# Fitting a helical minibinder to a deazaflavin-dependent oxidoreductase

A proline sits on a strand of the target, its ring within reach of both helices of a 66-residue minibinder. The target is a deazaflavin-dependent oxidoreductase of the nitroreductase family, from Actinomycetes.

Target sequence: MRGLVRIGLVPHVVVLTVRGRTSGEPRSLPVTPIEQGGSIWLVSPYGTVAWVRNVRAAGDITLSRGRTIRRFTTREARPDEVGPVLKRYVAVVPIVLPYFAAGVADPAEAFAAEADRHPVFELTAVDGSGSLGGPGPAPRNV

Starting binder: NIYEIITEIAVIILGILQKLYSKLKRIYLKNKGSGLGKKLKKKIKITLKIESKVLKSAQELNQKQN

Predicted complex (target, then binder):
Amino acid sequence: MRGLVRIGLVPHVVVLTVRGRTSGEPRSLPVTPIEQGGSIWLVSPYGTVAWVRNVRAAGDITLSRGRTIRRFTTREARPDEVGPVLKRYVAVVPIVLPYFAAGVADPAEAFAAEADRHPVFELTAVDGSGSLGGPGPAPRNV
Amino acid sequence: NIYEIITEIAVIILGILQKLYSKLKRIYLKNKGSGLGKKLKKKIKITLKIESKVLKSAQELNQKQN
Repeated sequence: MRGLVRIGLVPHVVVLTVRGRTSGEPRSLPVTPIEQGGSIWLVSPYGTVAWVRNVRAAGDITLSRGRTIRRFTTREARPDEVGPVLKRYVAVVPIVLPYFAAGVADPAEAFAAEADRHPVFELTAVDGSGSLGGPGPAPRNV
Repeated sequence: NIYEIITEIAVIILGILQKLYSKLKRIYLKNKGSGLGKKLKKKIKITLKIESKVLKSAQELNQKQN
């Protein structure tokens, strides 16, 4: 999953696709998944926006970049998981820092205090996504 | 359909901007406090502003699609 999840200092922006909760239609947007504590996470710095509501309703998503497409199930983070994930997220994606009260030098507990403003999901790969890491066969323009 | 294409383009642009930011920051740190450093700091600020606008536009487009 080198092309879909950041390793090192350069983030990997990918396409998130999730089923719309009202329309049933696929909805897409750019996201930056991160690694923390051996897991893969998505964060909304903006609070509960449309894609967050769609993810909560659907329970699964795809991440794609170029010809690589991988499916994941989603779980909302537990309260004890949020602080460390948010701290890691702002370090990886500094452009989102204005949406946080805590700063990069603050402990995870400061980020945990604002967990309700920043939804966090753990992503779990489906159908050997983690074991193969291979590109998907789907066309890029679909 | 069209929204998927727009999103793919945004991801490409954001990826380019992130790589540019990383390169500029590395060079900035080597030239901190110089005239070149001041120019690089300005370019970094512009790069982040453009990235923020691209990301916000893609988010707003998605927000209208439930």

That proline is P30. The binder's first helix lies across it and the target's V13, V14 and V15, while the second runs from target I95 past P30 toward A50 and R27.

Every structure here, and every verdict on binding, is computed rather than measured. Each variant is compared with the template, meaning the best design so far.

## V11Y and E51V

Binder V11 rests against target V13, V14, V15 and P30, and binder E51 against target I95. What happens when they become tyrosine and valine?

The calculation strongly disfavors the pair and finds no reliable bound pose. Tyrosine may be too bulky for the valine patch, though either substitution could be responsible.

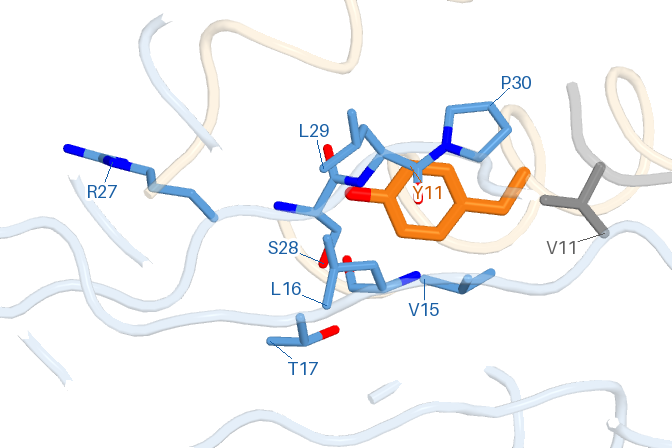
V11Y laid onto the template's pose near target V15, L29 and P30, with the old side chain gray, the new one orange and target residues blue. The close-ups each come from a single predicted structure, whose polar contacts are dashed; only those that persist from model to model count as bonds in the text.

## L14F

Can phenylalanine stand in for binder L14, which touches target V13 and P30 from the first helix?

By the model, this variant is far less likely to bind. No convincing complex forms. Both side chains are hydrophobic, so the ring's size or shape is the likely problem.

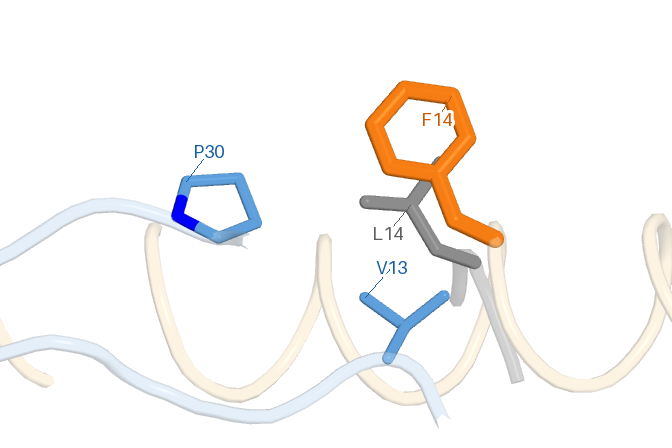
L14F beside target V13 and P30.

## V11I and A58L

Binder V11 covers the target's valine patch and P30, and binder A58 meets that proline from the second helix. How do isoleucine and leucine fare in their places?

They are heavily disfavored, and the binder's placement becomes uncertain. Both add bulk near P30, which may hold the helices off the surface.

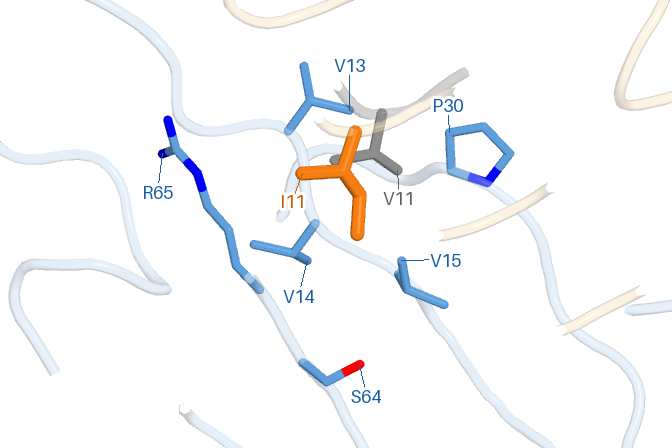
V11I overlaid on the template's pose, with target V13, V14, V15 and P30.

## Y21I

On the first helix, binder Y21 only grazes target P94. Does it matter if isoleucine replaces it?

It does: predicted binding becomes much less likely, with no dependable pose. So light a contact does not explain so large an effect.

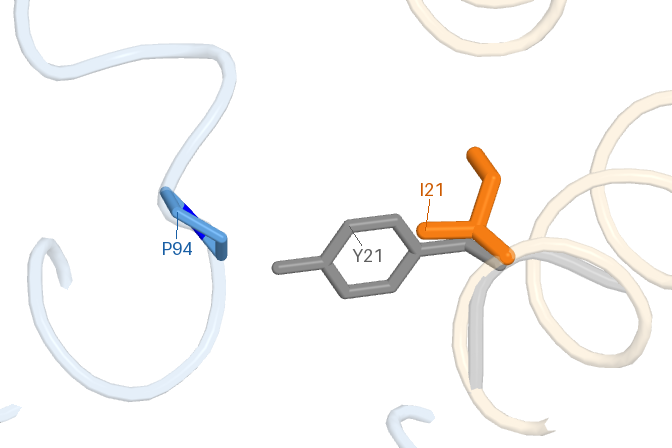
Y21I placed on the template's pose next to target P94.

## L55K and N66H

Binder L55 leans on target P30, while the terminal N66 hydrogen-bonds to target R21 and S23. What do lysine at 55 and histidine at 66 do?

The calculation disfavors them by a wide margin and cannot settle on a complex. Burying a charge against proline could be costly, but that effect cannot be separated from the histidine's.

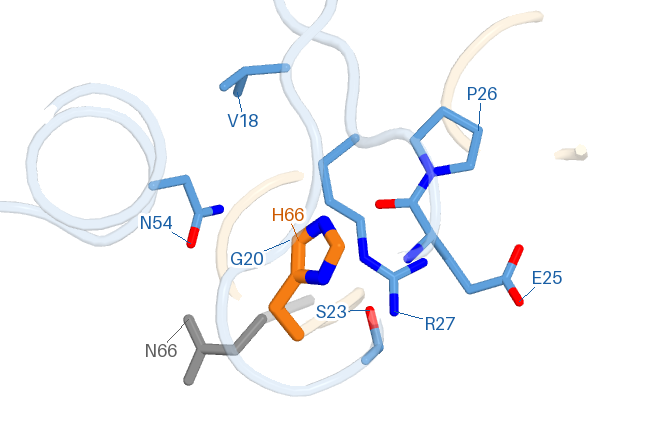
N66H superimposed on the template's pose near target S23, R27 and N54.

## L14E

What if binder L14, against target V13 and P30, becomes glutamate?

The model rates binding far less likely and offers no trustworthy pose. A carboxylate here would probably give up water without gaining a polar partner. Taken with L14F, this suggests that both shape and hydrophobicity matter.

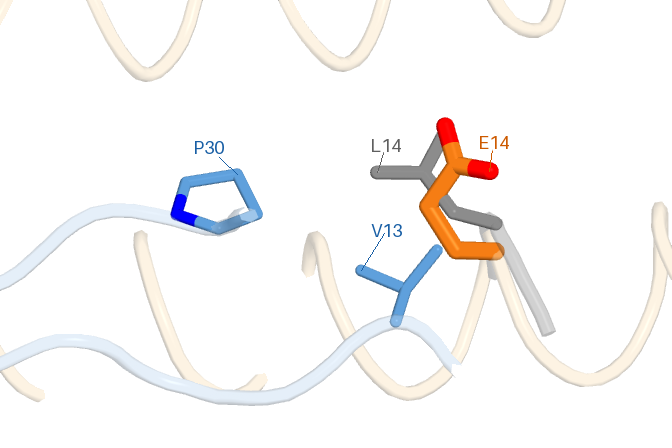
L14E with target V13 and P30.

## K19E and E51L

Binder K19, on the first helix, has no lasting target contact, and binder E51 touches target I95. How does reversing the first charge and replacing the second with leucine play out?

The variant is strongly disfavored, so the starting design remains the template. With no well-defined complex, contacts cannot say which substitution is at fault.

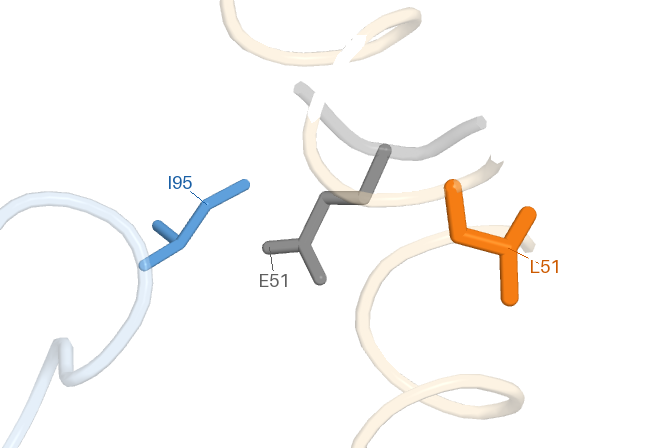
E51L laid onto the template's pose beside target I95.

## V11A and L48M

Binder V11 presses on the target's valines and P30, while L48, on the second helix, just brushes target I95. What comes of alanine at 11 and methionine at 48?

This variant is far more likely to bind, by the model, and becomes the template. M48 settles against I95, A11 only skims the valine's former partners, and binder T7 loses its hydrogen bond to the target's S28 backbone. Alanine may relieve crowding, consistent with V11Y and V11I, and flexible methionine may reach I95 more easily. Neither can be credited alone.

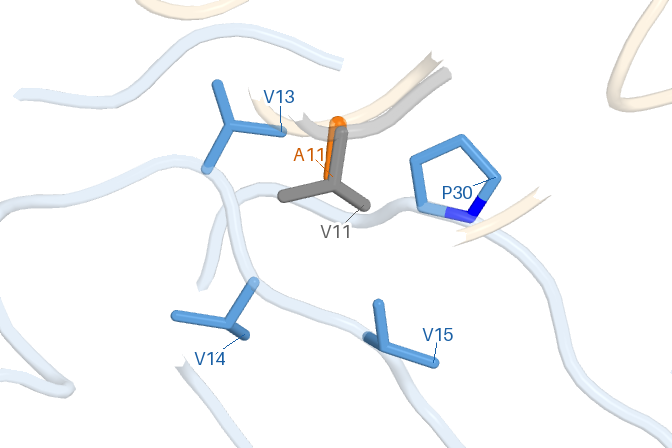
V11A facing target V13, V14, V15 and P30.

## L55V

In the new template, binder L55 lies against target I95. Can the shorter valine do the same job?

The calculation disfavors it. V55 meets target Y46 instead, and binder Q63 loses its hydrogen bond to the target's A50 backbone, although packing appears elsewhere on target V93, I95 and P98. Valine's shorter reach and lower helix propensity may unsettle the second helix.

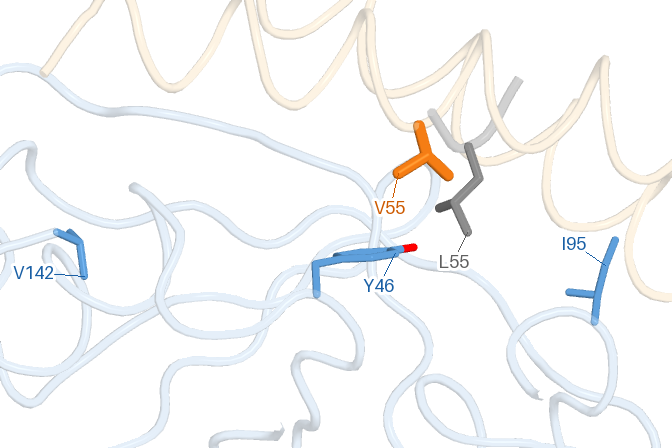
L55V with target Y46 and I95.

## Y3S

Near the start of the first helix, binder Y3 makes no consistent target contact. Is serine an equal substitute?

No: the model finds it much less likely to bind. S3 has no regular partner either. Binder N62 gains contact with target S28, and the bond from binder Q63 to target A50 disappears, but these shifts hardly explain the size of the drop.

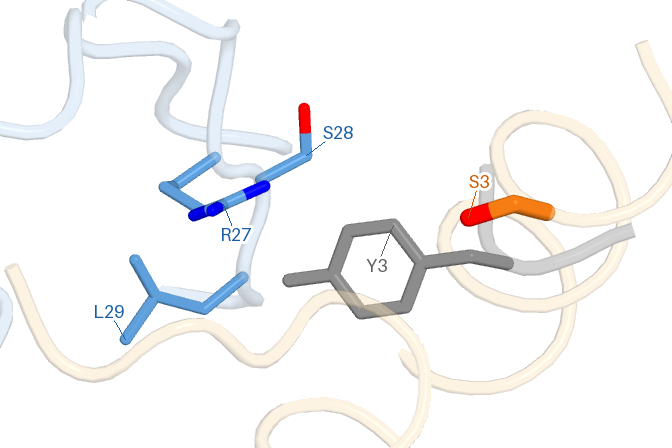
Y3S near target R27, S28 and L29.

## E51F

Binder E51 places a charged side chain against hydrophobic target I95. How does phenylalanine compare?

It is disfavored by the calculation. F51 still touches I95, and binder Y21 and M48 gain contacts, but binder L55 moves from I95 to target Y46. Farther along, packing on target L29 and the bond to target A50 are lost. The ring may push the helix out of position.

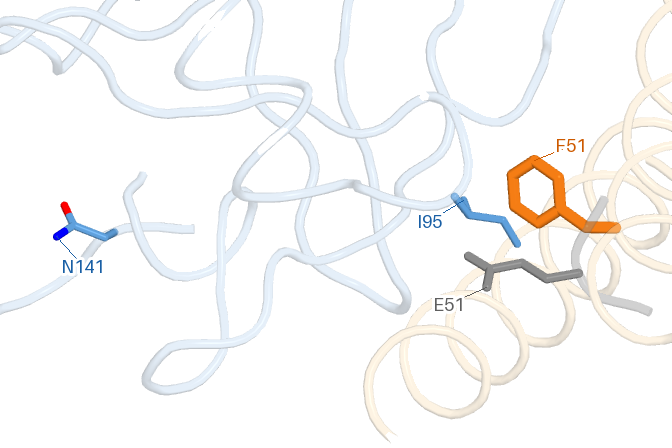
E51F next to target I95.

## Q18R

Binder Q18, on the first helix, makes only glancing contact with target V13 in this template. What does a longer, charged arginine change?

Predicted binding stays about the same, and the template keeps glutamine. R18 contacts target V10 and T32, and hydrogen-bonds to T32 and the P11 backbone. The cost of ordering and desolvating arginine may cancel those gains.

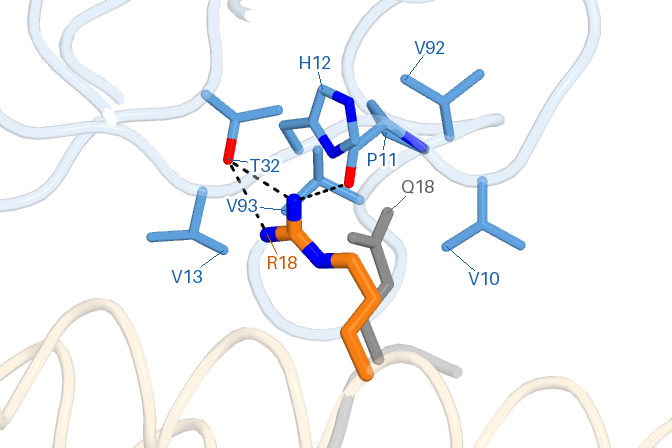
Q18R among target V10, P11, V13 and T32.

## A58F and N66I

Binder A58 sits on target P30, and binder N66 hydrogen-bonds to target R21. What if they become phenylalanine and isoleucine?

By the model, the pair is less likely to bind. F58 stays on P30, while I66 touches target R21 and T22 and bonds through its backbone to S23. Binder N62 leaves target S28 and L29 for W51. Bulk at 58 may displace the helix, which would also fit A58L, though neither was tested alone.

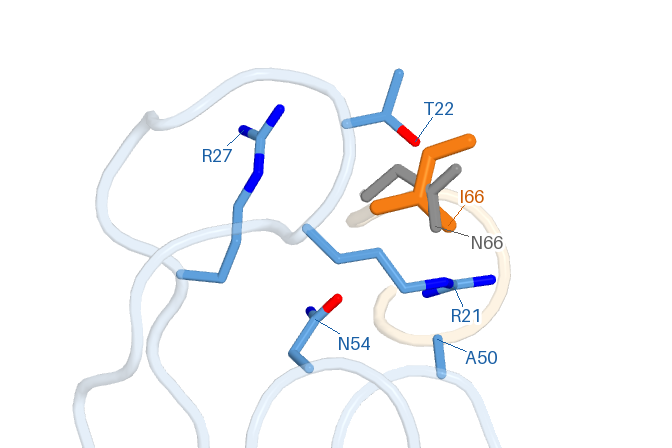
N66I with target R21, T22 and R27.

## S22H

Binder S22, farther along the first helix, has no regular partner on the target. How does histidine fare there?

The calculation favors it, and H22 joins the template. It nestles against target P11 and V92 and hydrogen-bonds to the V92 backbone, while binder K19 picks up target V10. Histidine seems to span a gap that serine cannot, supplying both a ring and a polar nitrogen.

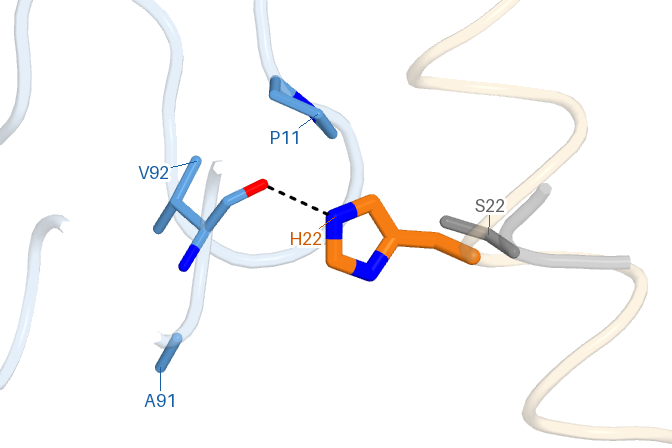
S22H beside target P11, A91 and V92.

## L14F on the current template

Binder L14 still touches target V13 and P30. With A11, H22 and M48 in place, does phenylalanine behave differently?

It is again strongly disfavored. This time there is a pose: F14 keeps V13 but trades P30 for target I95. The binder's tail gains bonds to target N54 and S23 and loses the one to A50. Leucine apparently fits beside the proline in a way the ring cannot.

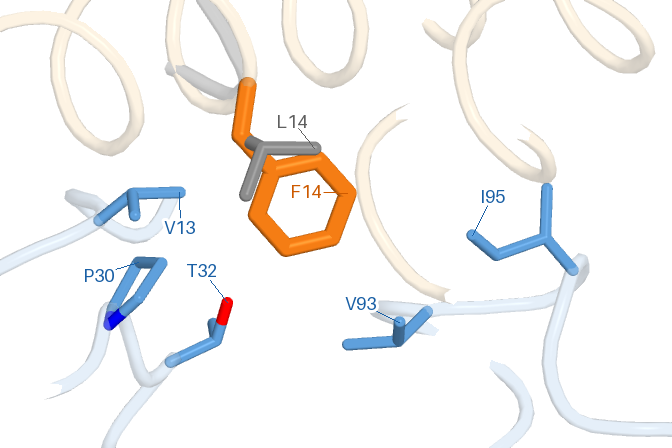
L14F with target V13, P30 and I95.

## H22F and K64A

Binder H22 touches target P11 and bonds to the V92 backbone, while K64, late in the second helix, has no persistent contact. Can phenylalanine and alanine replace them?

Together they make binding far less likely, by the model. F22 touches target V92 and P94 but cannot form the hydrogen bond, and binder Q18 and K19 lose hold of target V13, T32 and V10. The missing polar nitrogen is a plausible cause, though K64A may contribute.

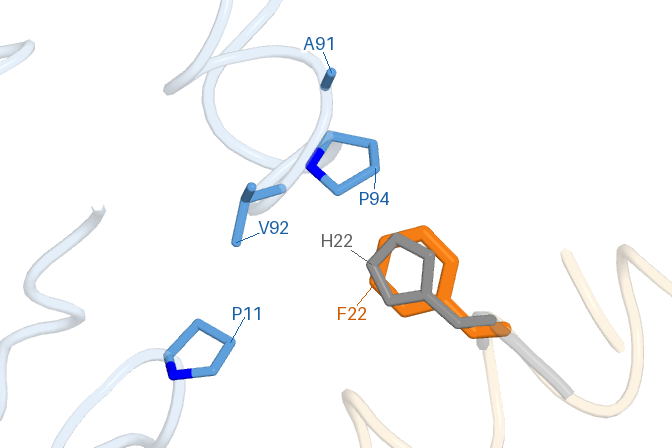
H22F near target P11, V92 and P94.

## Q65P

At the end of the second helix, binder Q65 lies against target R27 and bonds to it through the binder backbone. What does proline do here?

The calculation disfavors it. The backbone bond survives and binder N66 gains one to target T22, but packing on target R27 and V10 goes, as does the bond to A50. Proline probably lacks the reach and may distort the last turn.

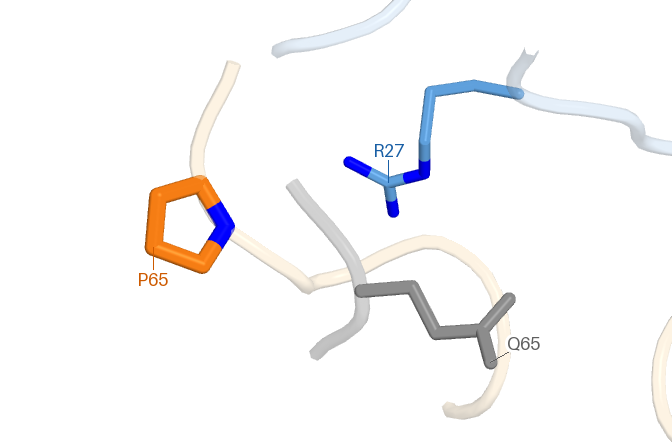
Q65P beside target R27, with the old binder laid onto the new pose.

## Y3D

Binder Y3 still lacks a stable target contact. How does a negatively charged aspartate compare?

The variant is less likely to bind, by the model. D3 finds no lasting partner, and the binder's tail gains bonds to target N54 and S23 while losing the one to A50. As with serine, removing the ring may subtly alter how the binder sits.

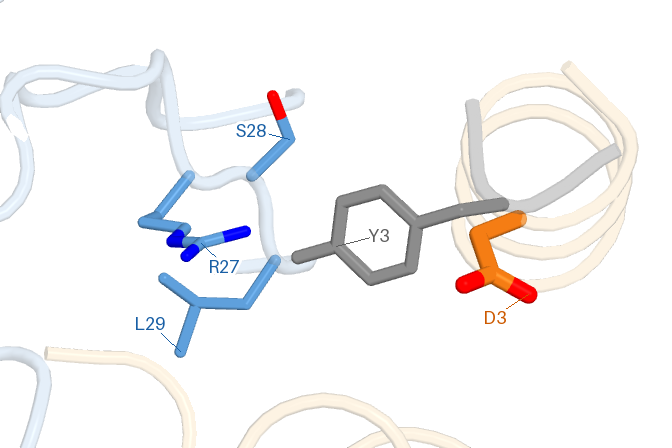
Y3D near target R27, S28 and L29.

## Q63E

Binder Q63 rests on target A50 and hydrogen-bonds to its backbone. What happens with glutamate, similar in shape but charged?

It is favored by the calculation and carried forward. E63 keeps both interactions, and binder N66 now lies against target R27. Because A50 begins a target helix, a carboxylate may suit the exposed backbone amides there better than glutamine does.

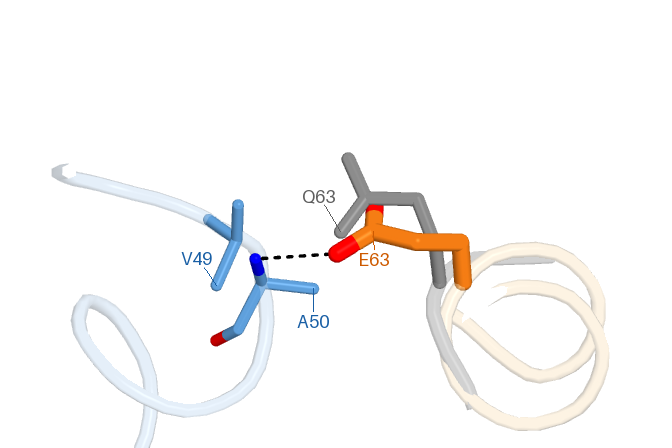
Q63E with target V49 and A50.

## V11A, S22H, L48M and Q63E together

The best design overall carries these substitutions: NIYEIITEIAAIILGILQKLYHKLKRIYLKNKGSGLGKKLKKKIKITMKIESKVLKSAQELNEKQN

The model places it confidently and rates it far more likely to bind than the start.

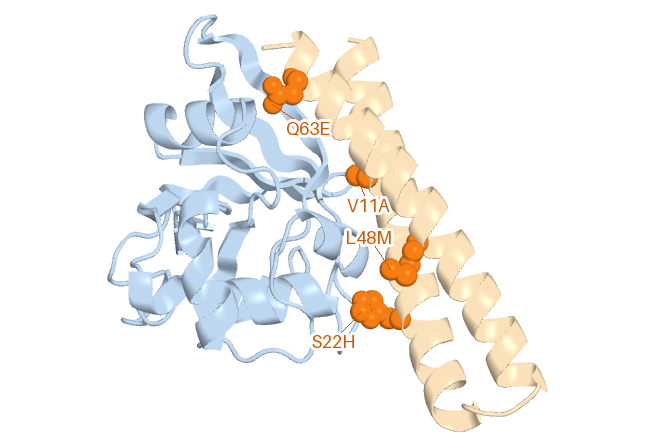
The whole final complex, with the target pale blue, the binder pale orange and the side chains that differ from the start as orange spheres.

## What this target wants

At the center of the site, the predictions favor compact hydrophobic side chains: leucine at binder position 14 against target V13 and P30, with alanine at 11 and 58. Phenylalanine and glutamate at 14 are strongly disfavored. Extra bulk at 11 or 58 also looks worth avoiding, although that evidence comes from paired substitutions.

Around target I95, the preferred binder residues are M48, E51 and L55, and no variant with a hydrophobic replacement for E51 is favored. Nearby, the calculation prefers binder Y21 against target P94, and a histidine at 22 that can both touch target P11 and bond to the V92 backbone.

At the other end, the favored design reaches the target's backbone with polar side chains: binder E63 bonds to target A50, and binder N62 to target S28. Several disfavored variants lose the A50 bond, even when the substitution is far away. Binder Y3 also bonds to S28 in the final model, and small polar replacements for it are disfavored, as is proline at 65. Overall, the predictions favor a close, uncrowded hydrophobic center with well-placed hydrogen bonds on either side.